User: The target is the bacterial small ribosomal subunit protein uS9.

Target sequence: MAKEKKEVKKETYFEGVGRRKTSVARVRICPSKKSEITVNDQPFENYFSTAALRDIILSALKKAQPEKNFKITVKARGGGIFSQAGALRHGLARALIKLDADLRSPLKKAGFLTRDPRMKERRKFGLKKARRAPQWSKR

Starting minibinder sequence: GLLRALDKLLSSSEKEFDKEFKRLVKEFRRVGKRKGKSREADKYIKLLEKARSDRKKAIKILAIIVLLLQ

Predicted structure:
């Protein structure tokens, strides 16, 4: 019986996108009764063999939100496993910042976690192509 | 490394907090330098120093930073 089928938008989550080298990880944190982590529709342990990463994630969640459990779903693409793990940590940090109001303003103002990375790099790319003018001189 | 330093800070008394906080900041600088992210590490340290008087907030910021610099 598909009672909750078609129930779209029934879950509230906080999403953060992380990047490391060429890897991208989209991390979604949803409050849950039981903490669990899935990566690309697989259990975390099947995707990453690094138990230390799981411990870091769970420890950070407990420190930030000590009385809550979260279901964490990750979609990771690109790069190798190590780069994807870094992207995952970055995306998780961004999602946690959205969840915790005490963290939003300070870390957003620092400019490391709050803006779309592409938007932050826009200025460099707008100059780089053929118009690194001062130094490239040719253009 | 950073996890161990964070655990020590979390278990420290209020008197030891400032000492363990400075020790953790030193570790962040070391890791940031090794990963070529010294400027990012410096920004995080400034945030931590501003939140230092609020131990609960500082701990949350530290947890986030540990995720980012690992």
């Amino acid at each position: 019986m598909a009672k909750e089928k078609k129930e779209v938008k029934k879950e509230t989550y906080f999403e953060g996108v992380g990047r490391r080298k060429t890897s991208v990880a989209r991390v979604r944190i949803c409050p849950s009764k039981k903490s669990e982590i899935t990566v690309n529709d697989q259990p975390f342990e099947n995707y990453f063999s690094t138990a230390a990463l799981r411990d870091i994630i769970l420890s950070a969640l407990k420190k930030a939100q000590p009385e809550k459990n979260f279901k964490i779903t990750v979609k990771a693409r690109g790069g190798g496993i190590f780069s994807q793990a870094g992207a995952l940590r970055h995306g998780l940090a961004r999602a946690l910042i959205k969840l915790d109001a005490d963290l939003r303003s300070p870390l957003k103002k620092a400019g490391f976690l709050t803006r779309d990375p592409r938007m932050k790099e826009r200025r460099k790319f707008g100059l780089k192509k053929a118009r690194r003018a001062p130094q490239w001189s040719k253009r | 490394g950073l996890l161990r330093a964070l655990d020590k800070l979390l278990s420290s008394s209020e008197k030891e907090f400032d000492k363990e906080f400075k020790r953790l900041v030193k570790e962040f600088r070391r890791v940031g330098k090794r990963k070529g992210k010294s400027r990012e590490a410096d920004k995080y340290i400034k945030l931590l120093e501003k939140a230092r008087s609020d131990r609960k907030k500082a701990i949350k910021i530290l947890a986030i930073i540990v995720l980012l610099l690992q």

Expert: All structures and binding changes discussed here are computed predictions, not laboratory measurements.

User: Does the binder's L47V variant bind less well than the starting sequence?

Expert: No, L47V is predicted to bind about as well. In the binder's third helix, L47 rests against target P106 and A110, and the shorter valine still reaches both, which may explain the tolerance. The start remains the parent sequence, on which the next variant is built.

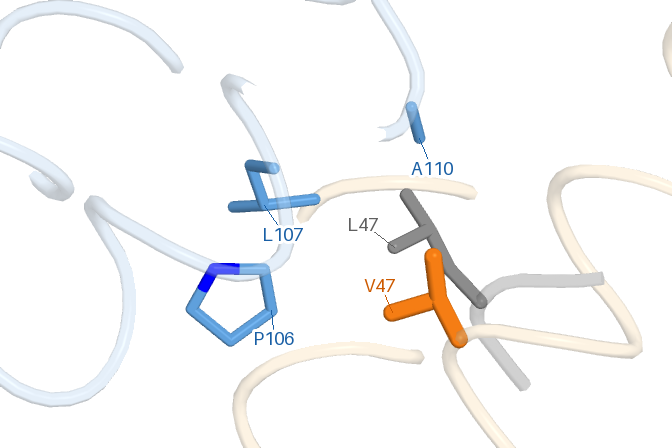
L47V near target P106, L107 and A110, with the old side chain gray, the new one orange and target residues blue. Only one of the repeated predictions is pictured each time, with dashes for its possible hydrogen bonds; the discussion ignores those that don't recur across predictions.

User: Suppose D7N/L10S were introduced. What would happen to binding?

Expert: It is predicted to improve. Both changes sit in the first helix. S10 keeps leucine's contact with target K63 and adds a hydrogen bond to it, while N7 only grazes target S59 and K63. A hydroxyl plausibly suits that lysine, though neither change is tested alone. This becomes the parent sequence.

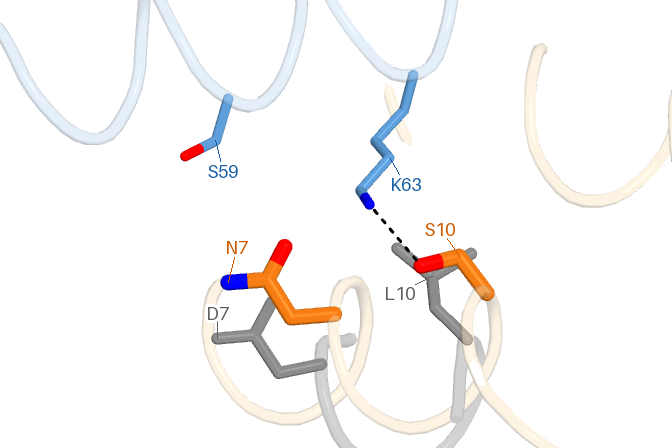
D7N and L10S beside target S59 and K63.

User: Describe how N7D/L67T binds compared with the parent sequence.

Expert: It is predicted to bind far more weakly, with no reliable placement on the target. In the fourth helix, L67 nestles among target A60, R89, L92 and A93. A small, polar threonine probably fills this largely nonpolar pocket poorly, although N7D may contribute. Neither change is kept.

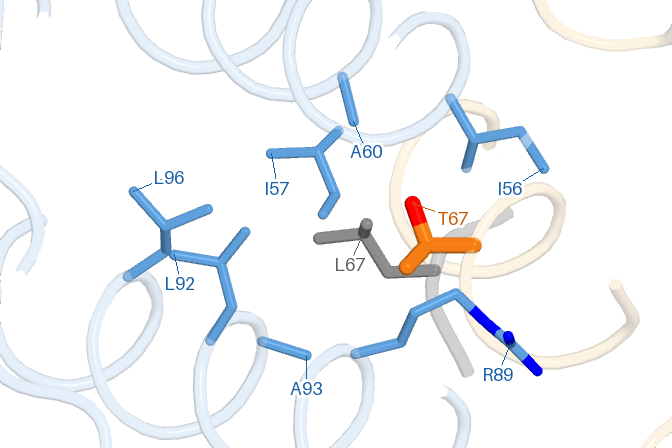
L67T laid onto the earlier design's pose, near target A60, R89, L92 and A93.

User: Could L6V boost affinity for the target?

Expert: No, predicted binding falls sharply, so L6 stays. This first-helix leucine lies against target K63, and the variant has no dependable bound structure. Valine is shorter and less favorable in helices, so it may cost both reach and stability.

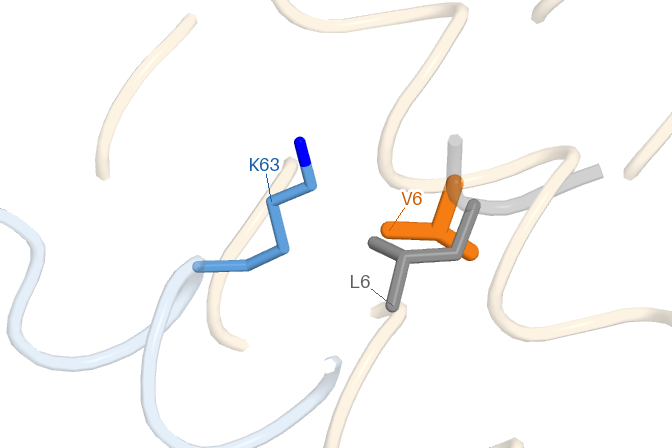
L6V overlaid on the earlier design's pose, beside target K63.

User: L62A: keep or toss, binding-wise?

Expert: Keep; predicted binding improves greatly, making this the parent sequence. Neither residue at this fourth-helix position consistently touches the target, so direct contacts don't explain the gain. Elsewhere, binder N7 gains a hydrogen bond to target K63, and binder I64 trades target L103 for F112, perhaps because the helices settle differently.

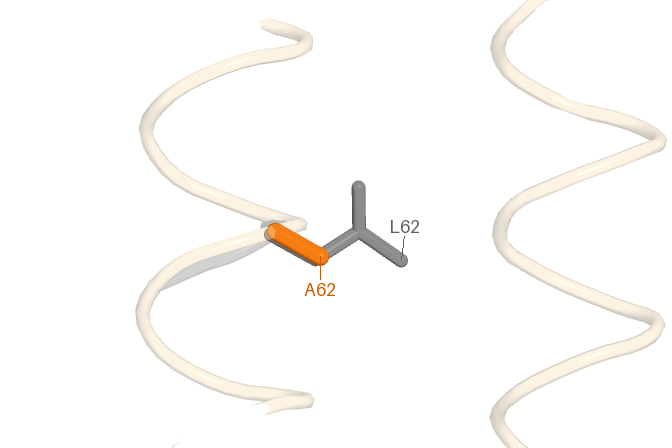
L62A, with no target residue close enough to show.

User: If the K37L variant were made, would it lose its grip?

Expert: No, its modelled grip stays about the same. Binder K37 sits in a loop near target R20, another positive charge. Leucine removes that pairing but finds no lasting contact, suggesting the repulsion costs little. The parent sequence is unchanged.

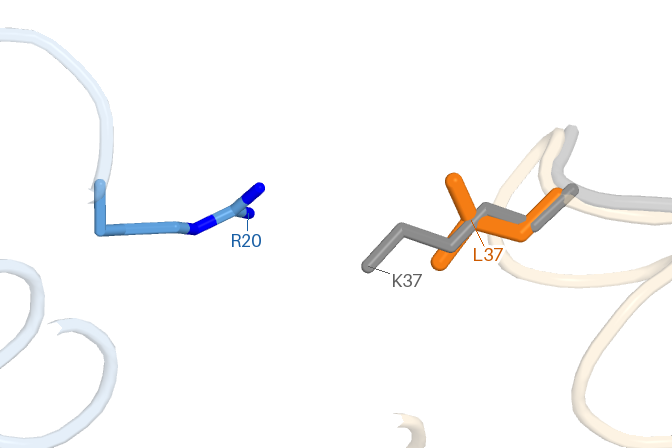
K37L near target R20.

User: Does Y44L/L67W bind less well than the parent sequence?

Expert: Yes, far less well in the prediction, so it is dropped. In the third helix, L44 retains tyrosine's contact with target F112. W67 keeps leucine's partners, adds target I57, L61 and L96, and hydrogen-bonds to the target's I56 backbone. However, binder I64 loses target I97 and F112. The bulky ring may displace its own helix, though Y44L could share the blame.

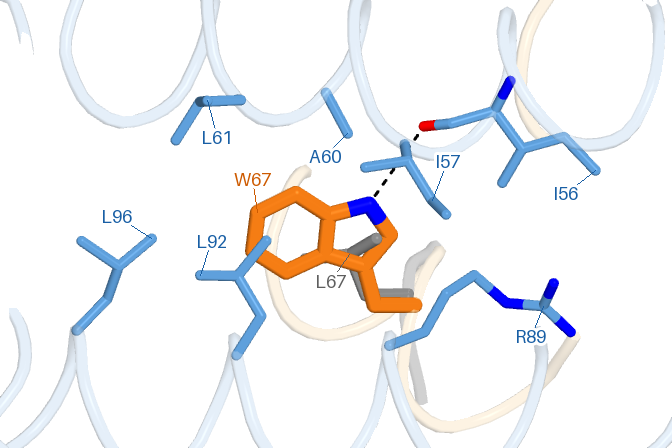
L67W among target I56, I57, A60, L61, R89, L92 and L96.

User: Suppose Y44V/Q70Y were introduced. What would happen?

Expert: Binding is expected to weaken greatly, so the parent sequence stands. V44 still touches target F112. At the binder's end, Q70 contacts target I56 and R89, with a backbone hydrogen bond to the latter, whereas Y70 retains only I56. Losing that anchor may matter, as may losing the aromatic ring at position 44.

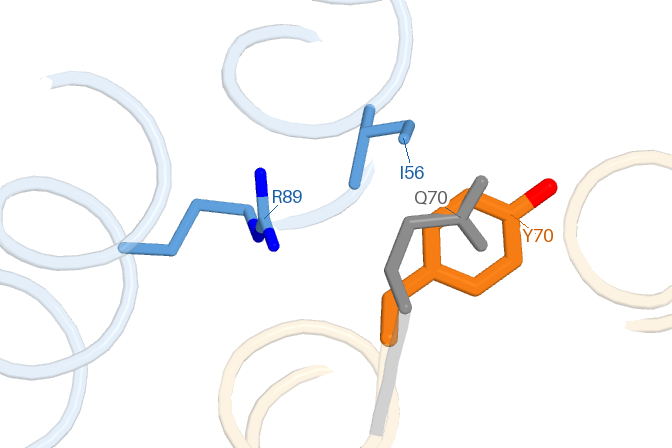
Q70Y beside target I56 and R89.

User: Describe how I61G compares with the parent sequence.

Expert: Its computed binding is weaker, so I61 stays. This fourth-helix isoleucine leans on target L103, which glycine hardly reaches, and binder I64 also loses target F112. Glycine probably sacrifices nonpolar contact and loosens the helix.

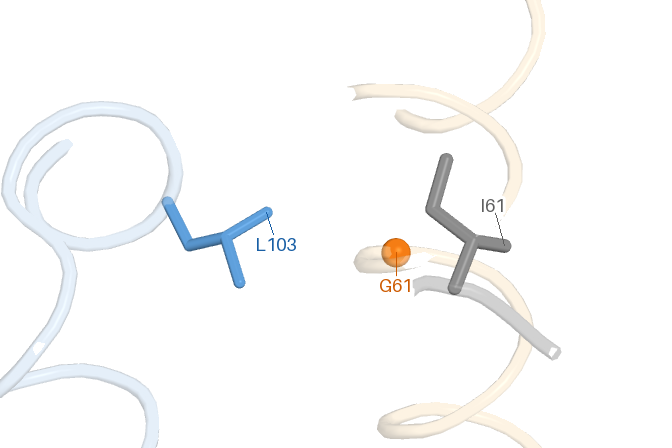
I61G beside target L103.

User: Could L3F boost affinity?

Expert: No, it is predicted to reduce binding and is set aside. In the first helix, L3 meets target D55 and I56. Phenylalanine keeps both and adds target S59, while binder L47 loses target A110. The contacts offer no clear explanation, though the ring may shift how the binder sits.

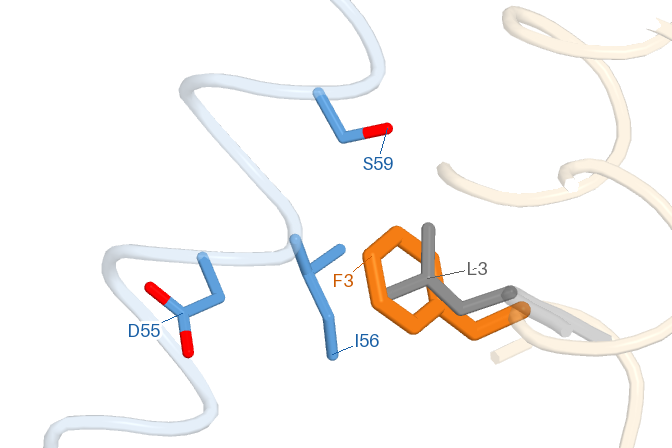
L3F against target D55, I56 and S59.

User: N7Q/L47M/L68N: keep or toss?

Expert: Toss; predicted binding is far worse, and no convincing complex emerges. In the parent sequence, N7 hydrogen-bonds to target K63, L47 touches target L107, A110 and F112, and fourth-helix L68 sits against target H90, A93 and F112. A polar asparagine in that last patch is a plausible cause, but the three effects can't be separated.

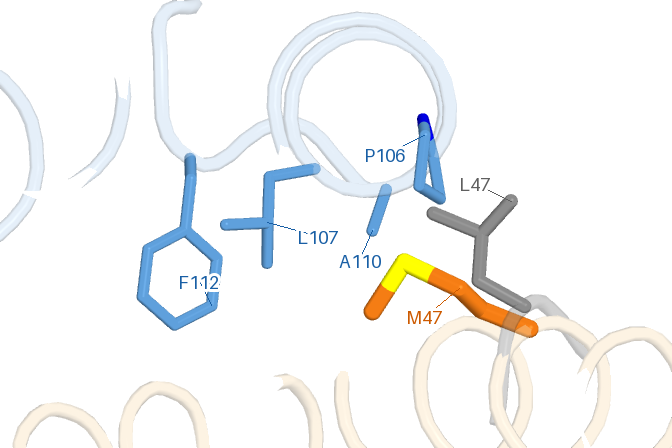
L47M near target P106, L107, A110 and F112.

User: If N7D/K37L/L47A were made, would it lose its grip?

Expert: No, its predicted grip tightens greatly, and it becomes the parent sequence. D7 forms a salt bridge with target K63 in place of a hydrogen bond. L37 escapes the like-charge pairing with target R20 and rests on target R118. A47 gives up target L107 and A110 but keeps F112, while binder I61 gains target L107 and binder E40 gains target P117.

The small alanine may let the binder settle closer. K37L alone made little difference earlier, so the changes may cooperate, and none can take sole credit.

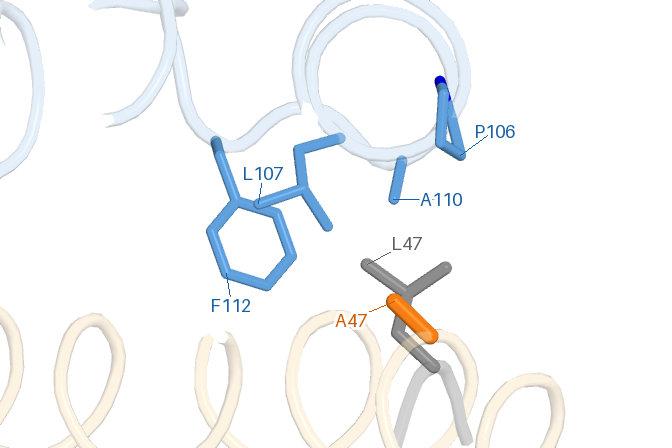
L47A near target P106, L107, A110 and F112.

User: Does I61L bind less well than this parent sequence?

Expert: Yes, it is modelled to bind less well and isn't kept. Leucine holds target L103 and L107 but exchanges F112 for P106, and the binder's contacts with target P117 and R118 disappear. Together with I61G, this suggests the site needs isoleucine's shape as well as its nonpolar bulk.

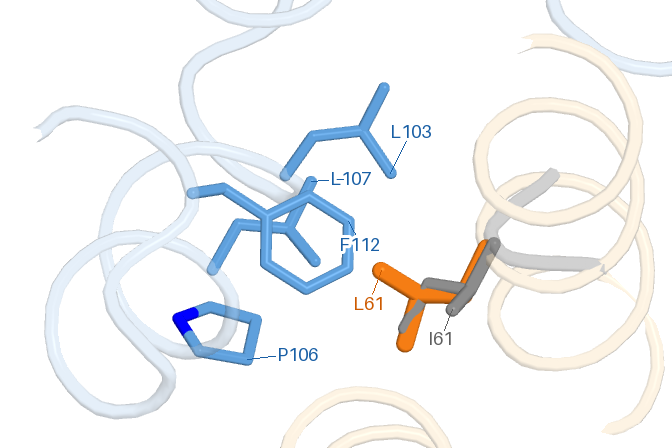
I61L among target L103, P106, L107 and F112.

User: Suppose E40W/I64F were introduced. How would binding respond?

Expert: It is predicted to weaken sharply, so both changes are discarded. In the third helix, W40 keeps target P117, adds R118 and hydrogen-bonds to D116. In the fourth, F64 adds target A93, L103 and L107 to isoleucine's I97 and F112. Yet binder A47, K57 and I61 each lose a partner, so the larger rings may crowd out their neighbors. Which change matters more is unresolved.

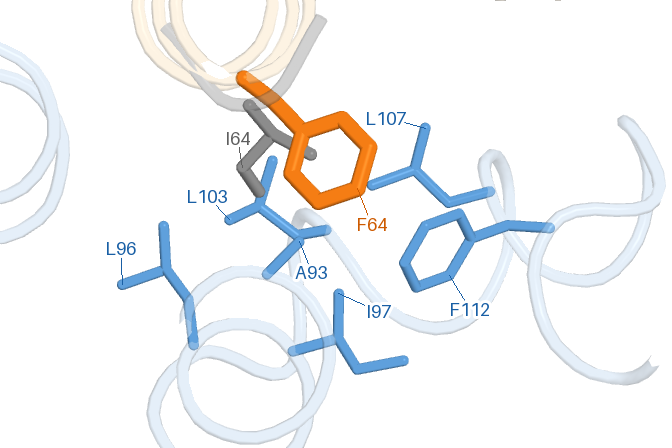
I64F among target A93, I97, L103, L107 and F112.

User: Describe how D7L binds compared with the parent sequence.

Expert: Its predicted binding is about the same, so D7 remains. Leucine replaces the salt bridge to target K63 with simple packing, while binder S10 gains a hydrogen bond to that lysine. Lysine offers both a charged tip and a nonpolar stem, which may be why either arrangement serves.

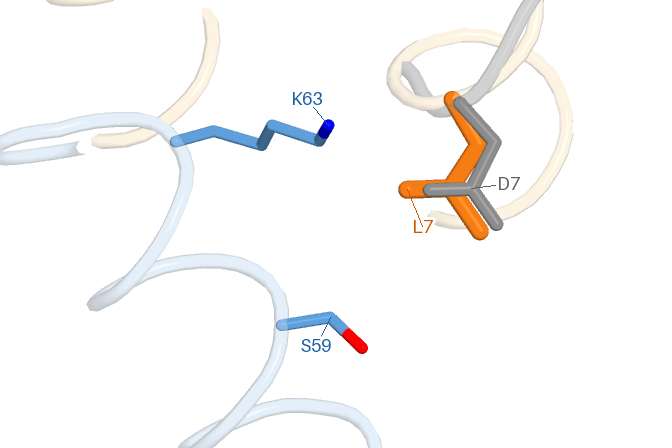
D7L beside target S59 and K63.

User: Could D7N/I65M/L67Y strengthen binding?

Expert: No, computed binding drops steeply, and the parent sequence stands. N7 trades the salt bridge with target K63 for a hydrogen bond, and fourth-helix M65 loses isoleucine's contact with target F112. Y67 keeps leucine's partners and hydrogen-bonds to the backbone of target I57 and L61, but the binder loses its hold on target P117 and R118. Tyrosine may be too large for the pocket, though its effect isn't isolated.

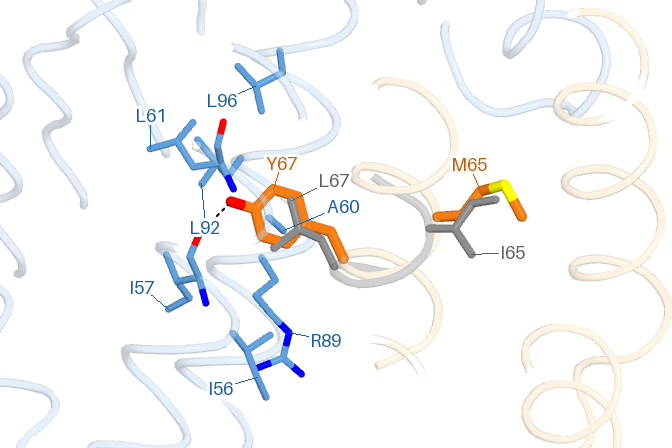
L67Y and I65M, with target I57, A60, L61, R89 and L92.

User: L3A/L67Y: keep or toss?

Expert: Toss; binding is expected to be far worse, and the bound arrangement is too uncertain to read. In the parent sequence, L3 covers target D55, I56 and S59, and L67 fills the pocket by target A60 and L92. Alanine may leave the first patch bare while tyrosine overfills the second.

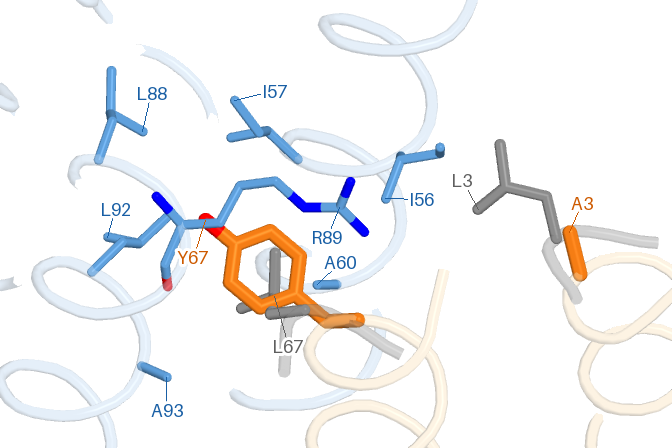
L67Y and L3A, with target I56, A60, R89, L92 and A93.

User: If A63D/I65L/L67F were made, would it lose its grip?

Expert: Yes, its predicted grip loosens greatly, leaving no trustworthy placement, so it is dropped. All three changes lie in the fourth helix. Binder A63 fits against target A60, K63 and A64, where aspartate may bury a charge. The other changes could disturb I65's contact with target F112 and L67's fit in its pocket, so no single cause stands out.

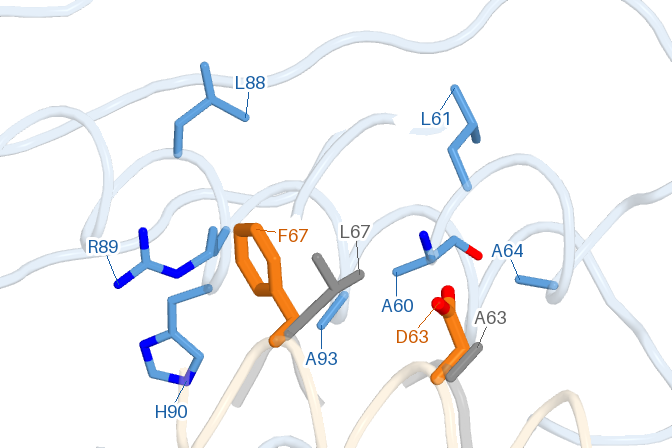
L67F and A63D laid onto the earlier design's pose, near target A60, A64, R89 and A93.

User: Which design is best overall, and what does this target want from a binder?

Expert: The best carries L10S/K37L/L47A/L62A, with position 7 back at its original aspartate. It is predicted to bind far better than the start, with a confidently modelled interface.

Final sequence: GLLRALDKLSSSSEKEFDKEFKRLVKEFRRVGKRKGLSREADKYIKALEKARSDRKKAIKIAAIIVLLLQ

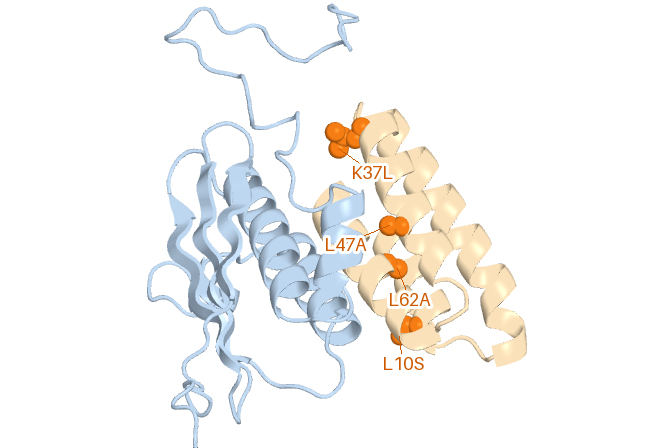
The final complex, with the target pale blue, the binder pale orange and side chains that differ from the start as orange spheres.

User: What should a designer take from it?

Expert: The predictions favor a closely fitting aliphatic face on the binder's fourth helix. That means a small A63 against target A60 and A64, leucines at 67 and 68 around target A93, and isoleucines at 61, 64 and 65 around target F112. Binder Y44 and A47 also meet F112, and alanine is preferred to leucine at 62, away from the interface.

Around this core, binder K60 pairs with target D100, binder Q70 holds target R89, and binder L37 and E40 reach target R118 and P117. On the first helix, the predictions favor leucines at 3 and 6, with S10 and either aspartate or leucine at 7 facing target K63.

They disfavor F3, V6, and glycine or leucine at 61. Every variant replacing binder Y44, A63, I64, I65, L67 or L68 also fares far worse, though always with other changes present. The cautious reading is to avoid polar groups and larger rings in the fourth helix's contact face, even when they add contacts.